Mutating a minibinder against a GNAT family N-acetyltransferase

The target was a GNAT family N-acetyltransferase from Alphaproteobacteria.

Target sequence: MFTFEPATVEDFDRLLQLRLRCMRESLERIGRFDEWRAYDRFRNSYRPHYTRLIMQPQGELAGCVAMGPADGDLRLEHFYIAPEQQGKGLGSAVLRQLLAEADAAALPIRLSVLQQSDAGRFYARHGFMQTGEDEWDVYYVRAPQAGGQPMEKQLR

Starting binder sequence: MSERDRERARALIRRLLALVREAKELPLTDAARMEEVREEFYRAYDEVYELVEGSGDERLEGALDRMEDFGIIEIEERAAEVEEAARR

The predicted pose of the binder on its target:
């Protein structure tokens, strides 16, 4: 089980540390780790207004996700699940909640993934359709479902 | 950022993705190739960082950002699996 919390500018360091947990040992082993690089790139990409923290019941940060308006639709990006929380269905549970929000708003969700990412398969299982690709991105759209009802009728 | 630099950055991003693909497909017994792939990945990554960081090109900066979050993780997870297999 999880809850969302809105991110603020004060969550920047916390989310930076989430991102750095997987990178630091690898980059430091080869002498290329540079906190300034990681800080600067995250500062340039962080959108707290549209970012939500994914919280465990005991108060631990399990991930984050950004979803907000872009060009008339919703754009989903920066969807991270902490390494120790992966493989437990949390990503699917979070995504289903985001889809319900998009349905209630009657808005499509757009996203892109890198070509070698397994994330495309994950999104396709949740009703996202590939609409194109270019030299490294694969583009997906999920159309809103009418009424915003859960898929309960399909559980029969 | 010049058009030449932009084209070079694009080529390097494609190369990084190709290296991730190879790492994911390598046999667990091929430690030598896995190490070469890791080394090539980080050389290419360092160059794309130098070209793209601070450039203001949102598309290229976004790809660099995702490569850090995705690509490095994939490379290191696979390398660890190969190392573990070699100890058995």
């Amino acid at each position: 089980m999880f809850t969302f919390e809105p991110a603020t500018v004060e969550d920047f360091d916390r989310l930076l540390q989430l991102r750095l947990r997987c990178m630091r040992e690898s980059l430091e082993r080869i002498g290329r780790f540079d906190e300034w690089r990681a800080y600067d790139r995250f500062r340039n990409s962080y959108r707290p207004h549209y970012t939500r923290l994914i919280m465990q019941p005991q108060g631990e940060l399990a991930g984050c996700v950004a979803m907000g308006p872009a060009d008339g639709d919703l754009r989903l990006e920066h969807f991270y699940i902490a390494p120790e929380q992966q493989g437990k269905g949390l990503g699917s549970a979070v995504l289903r909640q985001l889809l319900a929000e998009a349905d209630a708003a009657a808005l499509p969700i757009r996203l892109s993934v890198l070509q070698q990412s397994d994330a495309g398969r994950f999104y396709a299982r949740h009703g996202f359709m590939q609409t194109g690709e270019d030299e490294w991105d694969v583009y997906y759209v999920r159309a809103p479902q009418a009424g915003g009802q859960p898929m309960e009728k399909q559980l029969r | 950022m010049s058009e030449r630099d932009r084209e070079r950055a694009r080529a390097l991003i494609r190369r990084l993705l190709a290296l991730v693909r190879e790492a994911k497909e390598l046999p667990l017994t091929d430690a030598a190739r896995m190490e070469e792939v890791r080394e090539e990945f980080y050389r290419a990554y360092d160059e794309v960082y130098e070209l793209v960081e601070g450039s203001g090109d949102e598309r290229l900066e976004g790809a660099l950002d995702r490569m850090e979050d995705f690509g490095i993780i994939e490379i290191e997870e696979r390398a660890a699996e190969v190392e573990e297999a070699a100890r058995r």

All structures were computer models, and the effects on binding were predicted from them rather than measured.

1. The first step mutated the binder with R10H and D46P. R10, in helix 1, lay against target E135 and W136 and formed a salt bridge with E135, while D46, in helix 2, paired with target R37. The predicted effect was negative, so the starting design stayed. The variant could not be placed reliably on the target. Losing the charge pairs may have hurt, as may putting proline into a helix.

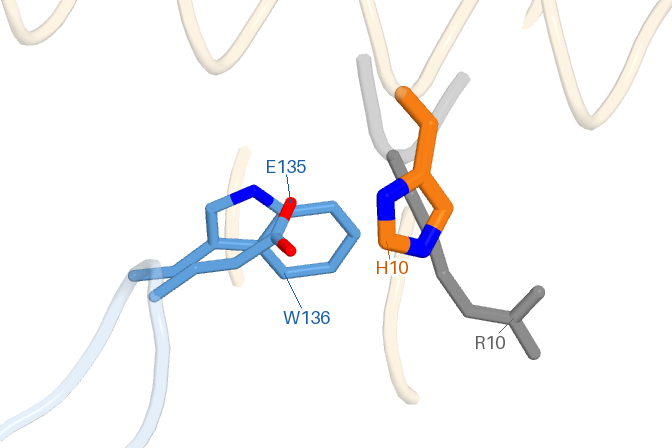
Binder mutation R10H, with the old side chain in gray, the new one in orange and target E135 and W136 in blue. Throughout, dashed lines are the polar contacts of just the one model drawn; only those that persist from model to model count as bonds in the text.

2. Next came L64M and F70E in helix 3. L64 rested on target R41, and F70 on target L114, Q116 and S117. This variant scored above the start and became the best design so far. M64 only grazed R41, but E70 contacted target V113 and L114 and hydrogen-bonded to the L114 backbone and S117. Binder E74 also gained hydrogen bonds to target S117 and the D118 backbone. This patch probably suits hydrogen-bond acceptors, although neither mutation was tested alone.

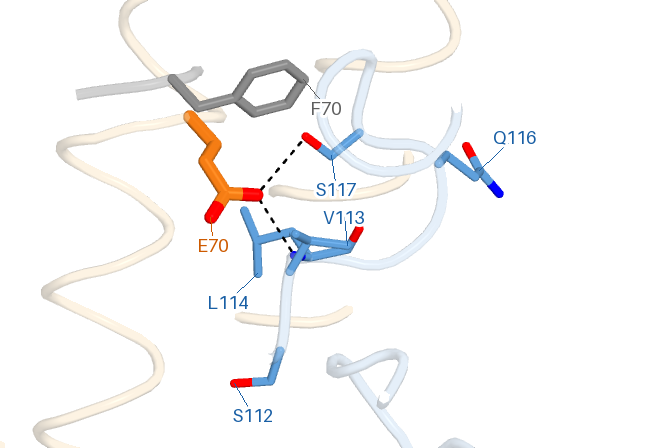
Binder mutation F70E beside target S112, V113, L114, Q116 and S117.

3. R59Y and D69N altered charged residues in helix 3. R59 paired with target D134 and leaned on W136, while D69 had a salt bridge to target R19 and a hydrogen bond to Y80. The pair scored below the best design so far and was dropped. Y59 kept the W136 contact and hydrogen-bonded to target E135, and N69 hydrogen-bonded to R19. These neutral side chains were probably poor substitutes for complementary charges.

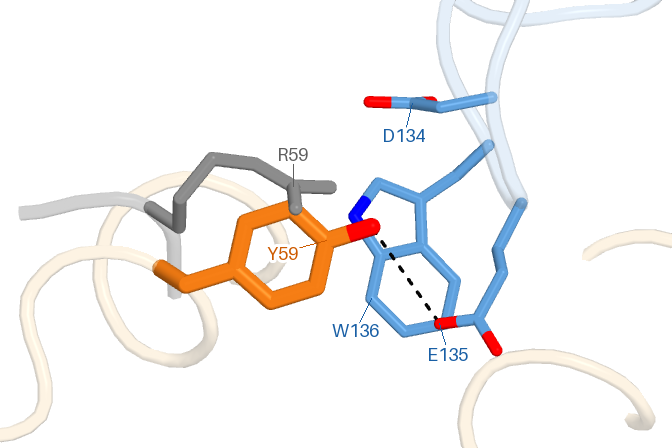
Binder mutation R59Y near target D134, E135 and W136.

4. D46W and E74Y replaced acids with aromatics. D46 bridged target R32 and R37, and E74 hydrogen-bonded to target S117 and the D118 backbone. The predicted effect was negative, and neither was kept. With no dependable model of the complex, the new contacts were unknown, but bulky rings may have fitted these polar sites poorly.

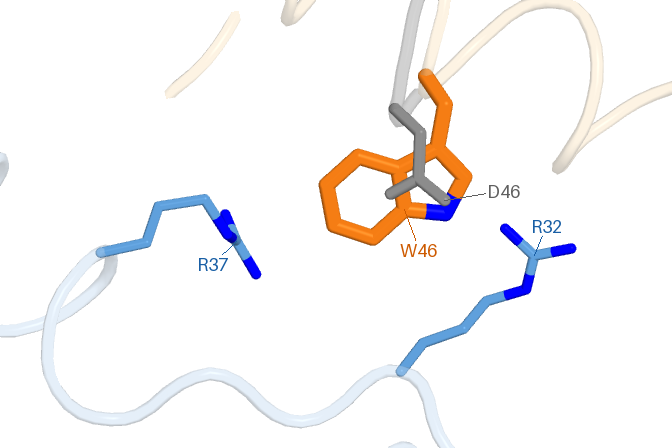
Binder mutation D46W with target R32 and R37.

5. This step combined R10I and R66G. R10 still touched target E135 and W136, and R66, in helix 3, lay along target V113 and L114 and paired with D137. The result scored below the step 2 design, which stayed. I10 touched only W136, G66 hardly reached L114, and binder E74 lost its hydrogen bond to target S117. Lost salt bridges and packing were likely costs, and glycine may also have loosened the helix.

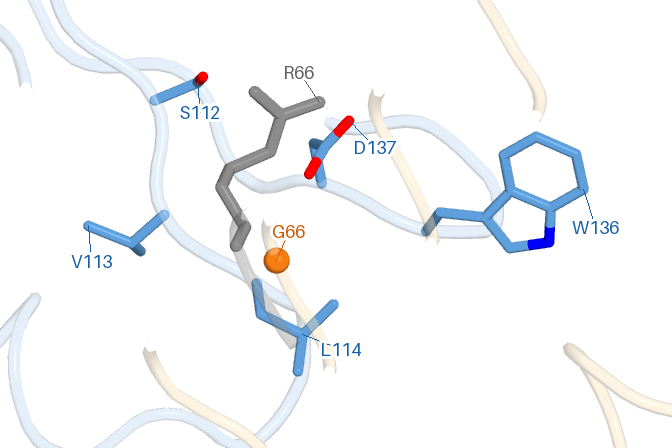
Binder mutation R66G among target S112, V113, L114, W136 and D137.

6. E39N changed a helix 2 residue with no lasting target contact, and R59D reversed the charge that paired with target D134. Their predicted effect was negative, and both were discarded. D59 hydrogen-bonded to target W136 but sat near the acidic D134 and E135, while binder L60 lost contact with W136. Repulsion from this acidic target loop was the likeliest explanation.

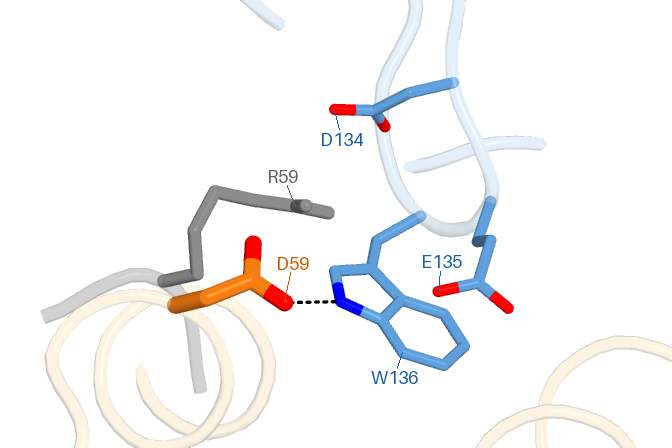
Binder mutation R59D beside target D134, E135 and W136.

7. E68N and E76D shortened side chains in helix 3. E68 paired with target R19 and touched M23, while E76 touched target S26 and paired with R29. The variant scored far above the step 2 design and replaced it. N68 settled against target M23 and L27, and D76 kept the R29 salt bridge while adding a hydrogen bond to S26. Binder Y42 and Y45 gained contacts with target R29 and L27 respectively, though binder D46 and Y49 let go of target R37. Shorter side chains may have seated the binder better on this helical face, but the credit belongs to the pair.

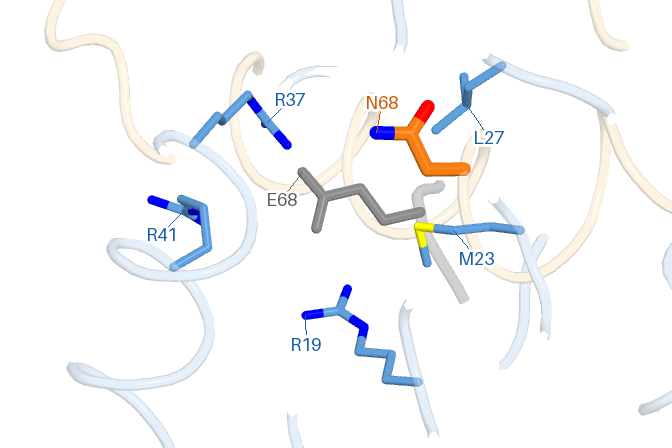
Binder mutation E68N with target R19, M23, L27, R37 and R41.

8. Y45F, D46S, I72A and E74D came together. Y45 touched target L27, I30 and R32, D46 paired with R32, I72 covered target S26, L27 and I30, and E74 hydrogen-bonded to target S117 and the D118 backbone. The predicted effect was strongly negative, so the step 7 design stayed. F45 and S46 touched only I30, A72 just brushed S26, and D74 kept the backbone bond but missed S117. The smaller side chains probably gave up too much packing and polar reach.

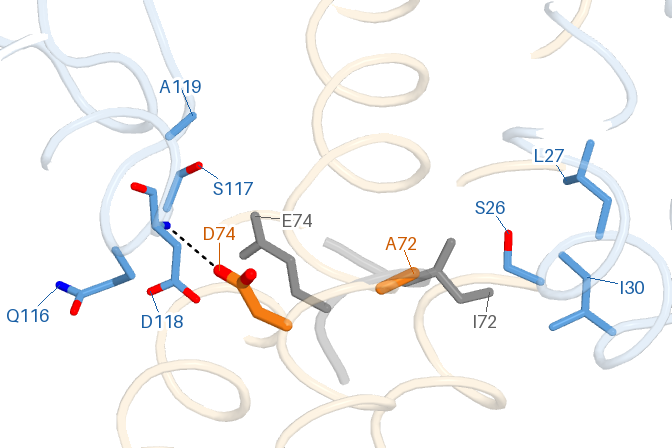
Binder mutations E74D and I72A with target S26, L27, I30, S117 and D118.

9. G71A and I72L were neighbours in helix 3, where G71 skimmed target L114 and I72 covered target S26, L27 and I30. The variant scored about level with the best design so far and was not adopted. A71 still scarcely met L114, and L72 had the same partners as isoleucine. Elsewhere, binder R59 gained salt bridges while some packing was lost. Position 72 appeared to accept either branched hydrophobic residue.

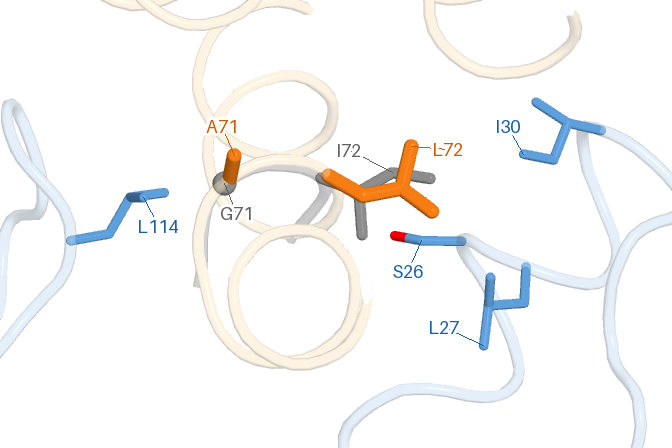
Binder mutations I72L and G71A with target S26, L27, I30 and L114.

10. K24A and D76E followed. K24, in helix 1, paired with target D118 and hydrogen-bonded to the Q116 backbone, and D76 held target S26 and R29. This pair scored far below the best design so far and was dropped. No trustworthy binding arrangement emerged. Earlier designs had docked with glutamate at 76, which cast suspicion on losing the lysine, although the longer acid could also have undone part of the step 7 gain.

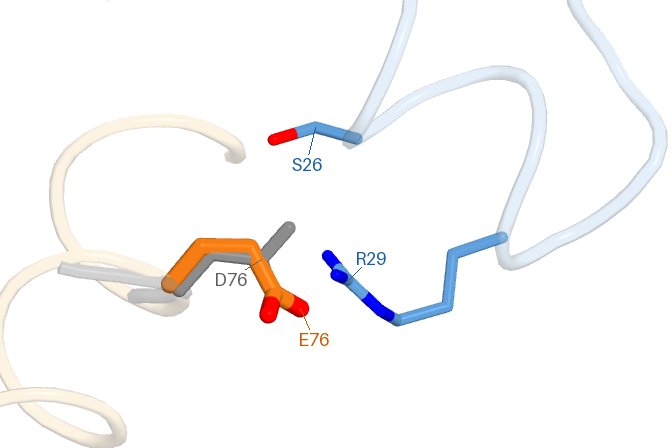
Binder mutation D76E, overlaid on the earlier design's pose, near target S26 and R29.

11. The next mutations were R59E and L60F. In the step 7 design, R59 paired with target E135 and L60 rested on target W136. A large negative effect was predicted, and neither was retained. E59 touched and hydrogen-bonded to W136 but lay near the like-charged E135, and F60 made only glancing contact with W136. Binder E61 also lost its salt bridge to target R37. As in step 6, an acid at 59 probably met repulsion.

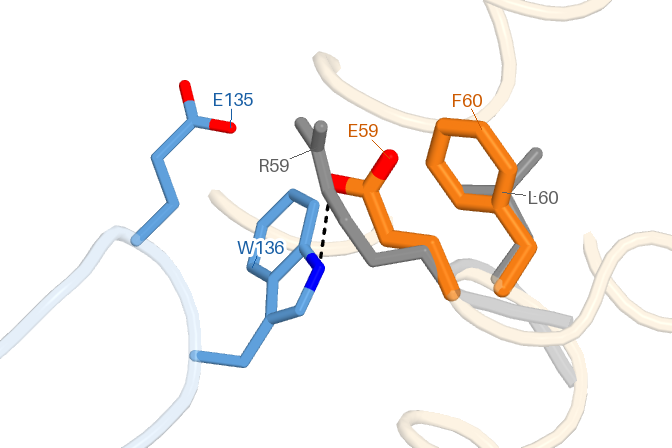
Binder mutations R59E and L60F beside target E135 and W136.

12. This step introduced R6S, V48F, E50D and I72L. R6 in helix 1 and V48 in helix 2 had no consistent target partners, E50 paired with target R32, and I72 covered target S26, L27 and I30. The predicted effect was positive, and all were carried forward. D50 kept the salt bridge, L72 kept the same partners, and S6 and F48 remained uninvolved. Binder R59 gained a salt bridge to target D134 and binder M64 met target R37, while some packing against target M23 and L27 was lost. These contacts did not clearly explain the gain.

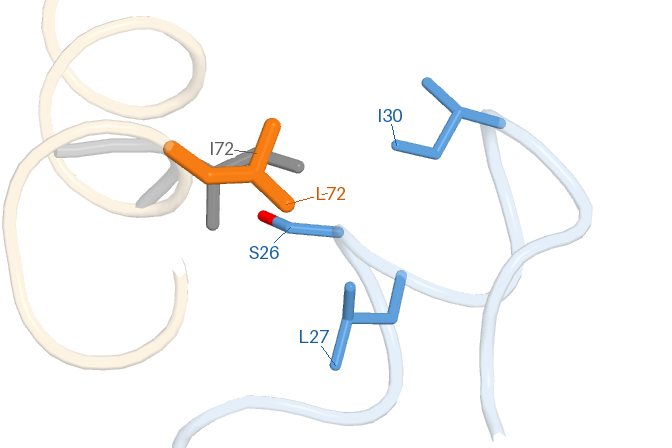
Binder mutation I72L against target S26, L27 and I30.

13. E61Y and M67P both fell in helix 3. E61 held target R37 through a salt bridge and a backbone hydrogen bond, and M67 touched target L114. The variant scored far below the step 12 design and was rejected. Its position on the target was uncertain. Proline may well have distorted the main contact helix, with the lost charge possibly adding to the damage.

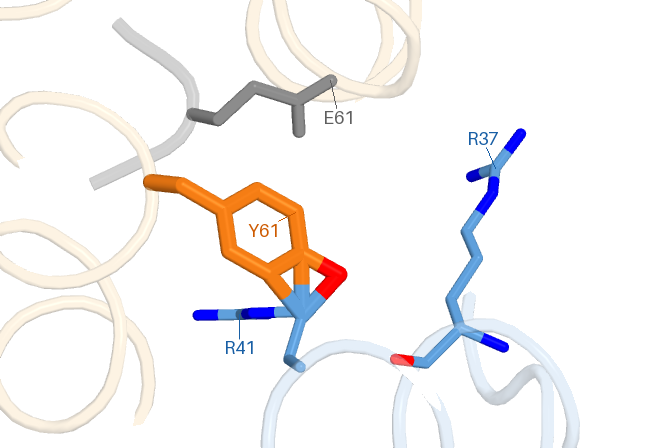
Binder mutation E61Y near target R37 and R41.

14. L17E was paired with E53D. L17, in helix 1, nestled against target L114, Q115 and W136, while the binder's loop residue E53 sat near the like-charged target D34. The predicted effect was strongly negative, and both were set aside. The complex could not be modelled convincingly. Placing a charge against leucine and tryptophan seemed a likelier cause than shortening the loop acid.

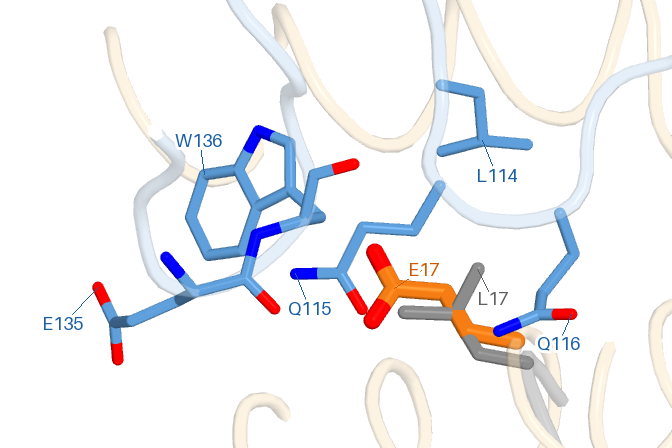
Binder mutation L17E, overlaid on the earlier design's pose, with target L114, Q115, Q116, E135 and W136.

15. E53A, R59L, D65F and E77D were tried together. E53 and E77 lay near the target acids D34 and D118 respectively, R59 engaged target D134 and W136, and D65 in helix 3 bridged target R37 and R41. The combination scored far below the best design so far and was not kept. It gave no reliable docked structure. Any relief of repulsion at 53 was presumably outweighed by losing the charges at 59 and 65.

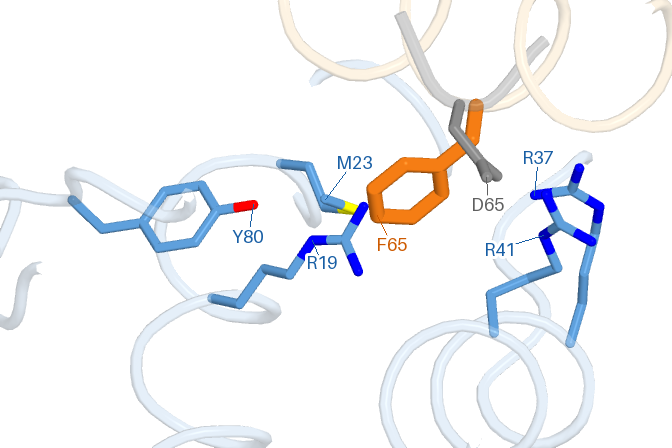
Binder mutation D65F, overlaid on the earlier design's pose, with target R19, M23, R37, R41 and Y80.

16. D46W was combined here with R66L. D46 paired with target R32, while R66 hydrogen-bonded to target S112, lay along V113 and L114, and paired with D137. The predicted effect was large and negative, leaving the step 12 design in place. W46 only brushed target L27, R32 and R37. L66 still touched V113 and L114 but made no polar bonds, and binder D76 lost its salt bridge to target R29. Hydrophobic contact apparently could not replace the charged groups.

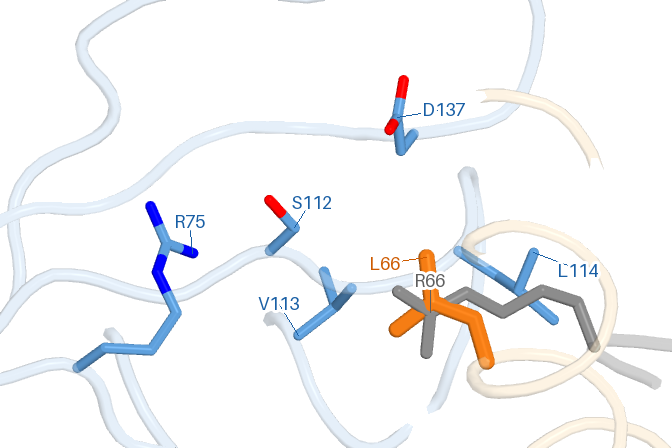
Binder mutation R66L among target R75, S112, V113, L114 and D137.

17. I13L, Y49R, E74A and D76E spanned all three helices. I13 touched target W136, Y49 touched target R32 and hydrogen-bonded to D34, E74 bonded to target S117 and the D118 backbone, and D76 held target S26 and R29. This variant scored far below the best design so far and was dropped. Its placement was too uncertain to read contacts from. Plausible causes included losing the E74 hydrogen bonds, lengthening residue 76 and putting an arginine beside target R32.

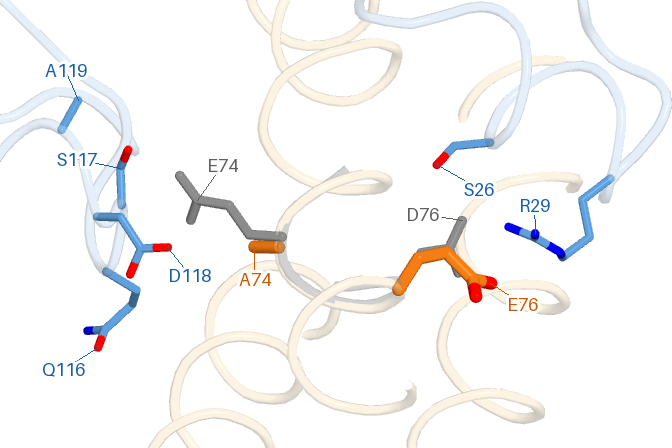
Binder mutations E74A and D76E, overlaid on the earlier design's pose, with target S26, R29, S117 and D118.

The best design overall came from step 12 and carried R6S, V48F, E50D, L64M, E68N, F70E, I72L and E76D. It scored far above the start in predicted binding, and its interface was modelled with confidence.

Final binder sequence: MSERDSERARALIRRLLALVREAKELPLTDAARMEEVREEFYRAYDEFYDLVEGSGDERLEGAMDRMNDEGLIEIDERAAEVEEAARR

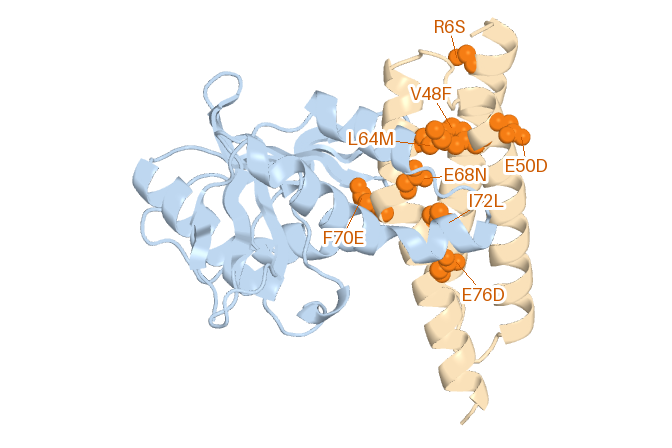
The whole final complex, with the target in pale blue, the binder in pale orange and side chains that differ from the start as orange spheres.

The predictions favor a binder whose helix 3 carries most of the interface, supported by helices 1 and 2. Because every step combined mutations, preferences at single positions are inferences. Along the target's stretch from S112 to D118, they favor long polar side chains that reach the backbone: glutamates at binder positions 70 and 74, arginine at 66 and lysine at 24. Target W136 and L114 suit hydrophobic cover from binder I13, L17, L60 and M67, while the target acids D134, E135 and D137 suit binder arginines at 10, 59 and 66.

The target's arginine-rich face calls for the opposite charge, with binder D46 and D50 meeting target R32, binder E61 and D65 meeting target R37, and binder D69 meeting target R19. Around target S26 to I30, the predictions favor a compact, neutral asparagine at binder position 68, leucine or isoleucine at 72, aspartate over glutamate at 76, and the tyrosines at 42 and 45.

They disfavor acids at binder positions 17 and 59, aromatics in place of the acids that contact the target, proline or new glycine in the helices, and trimming side chains until they no longer reach their partners.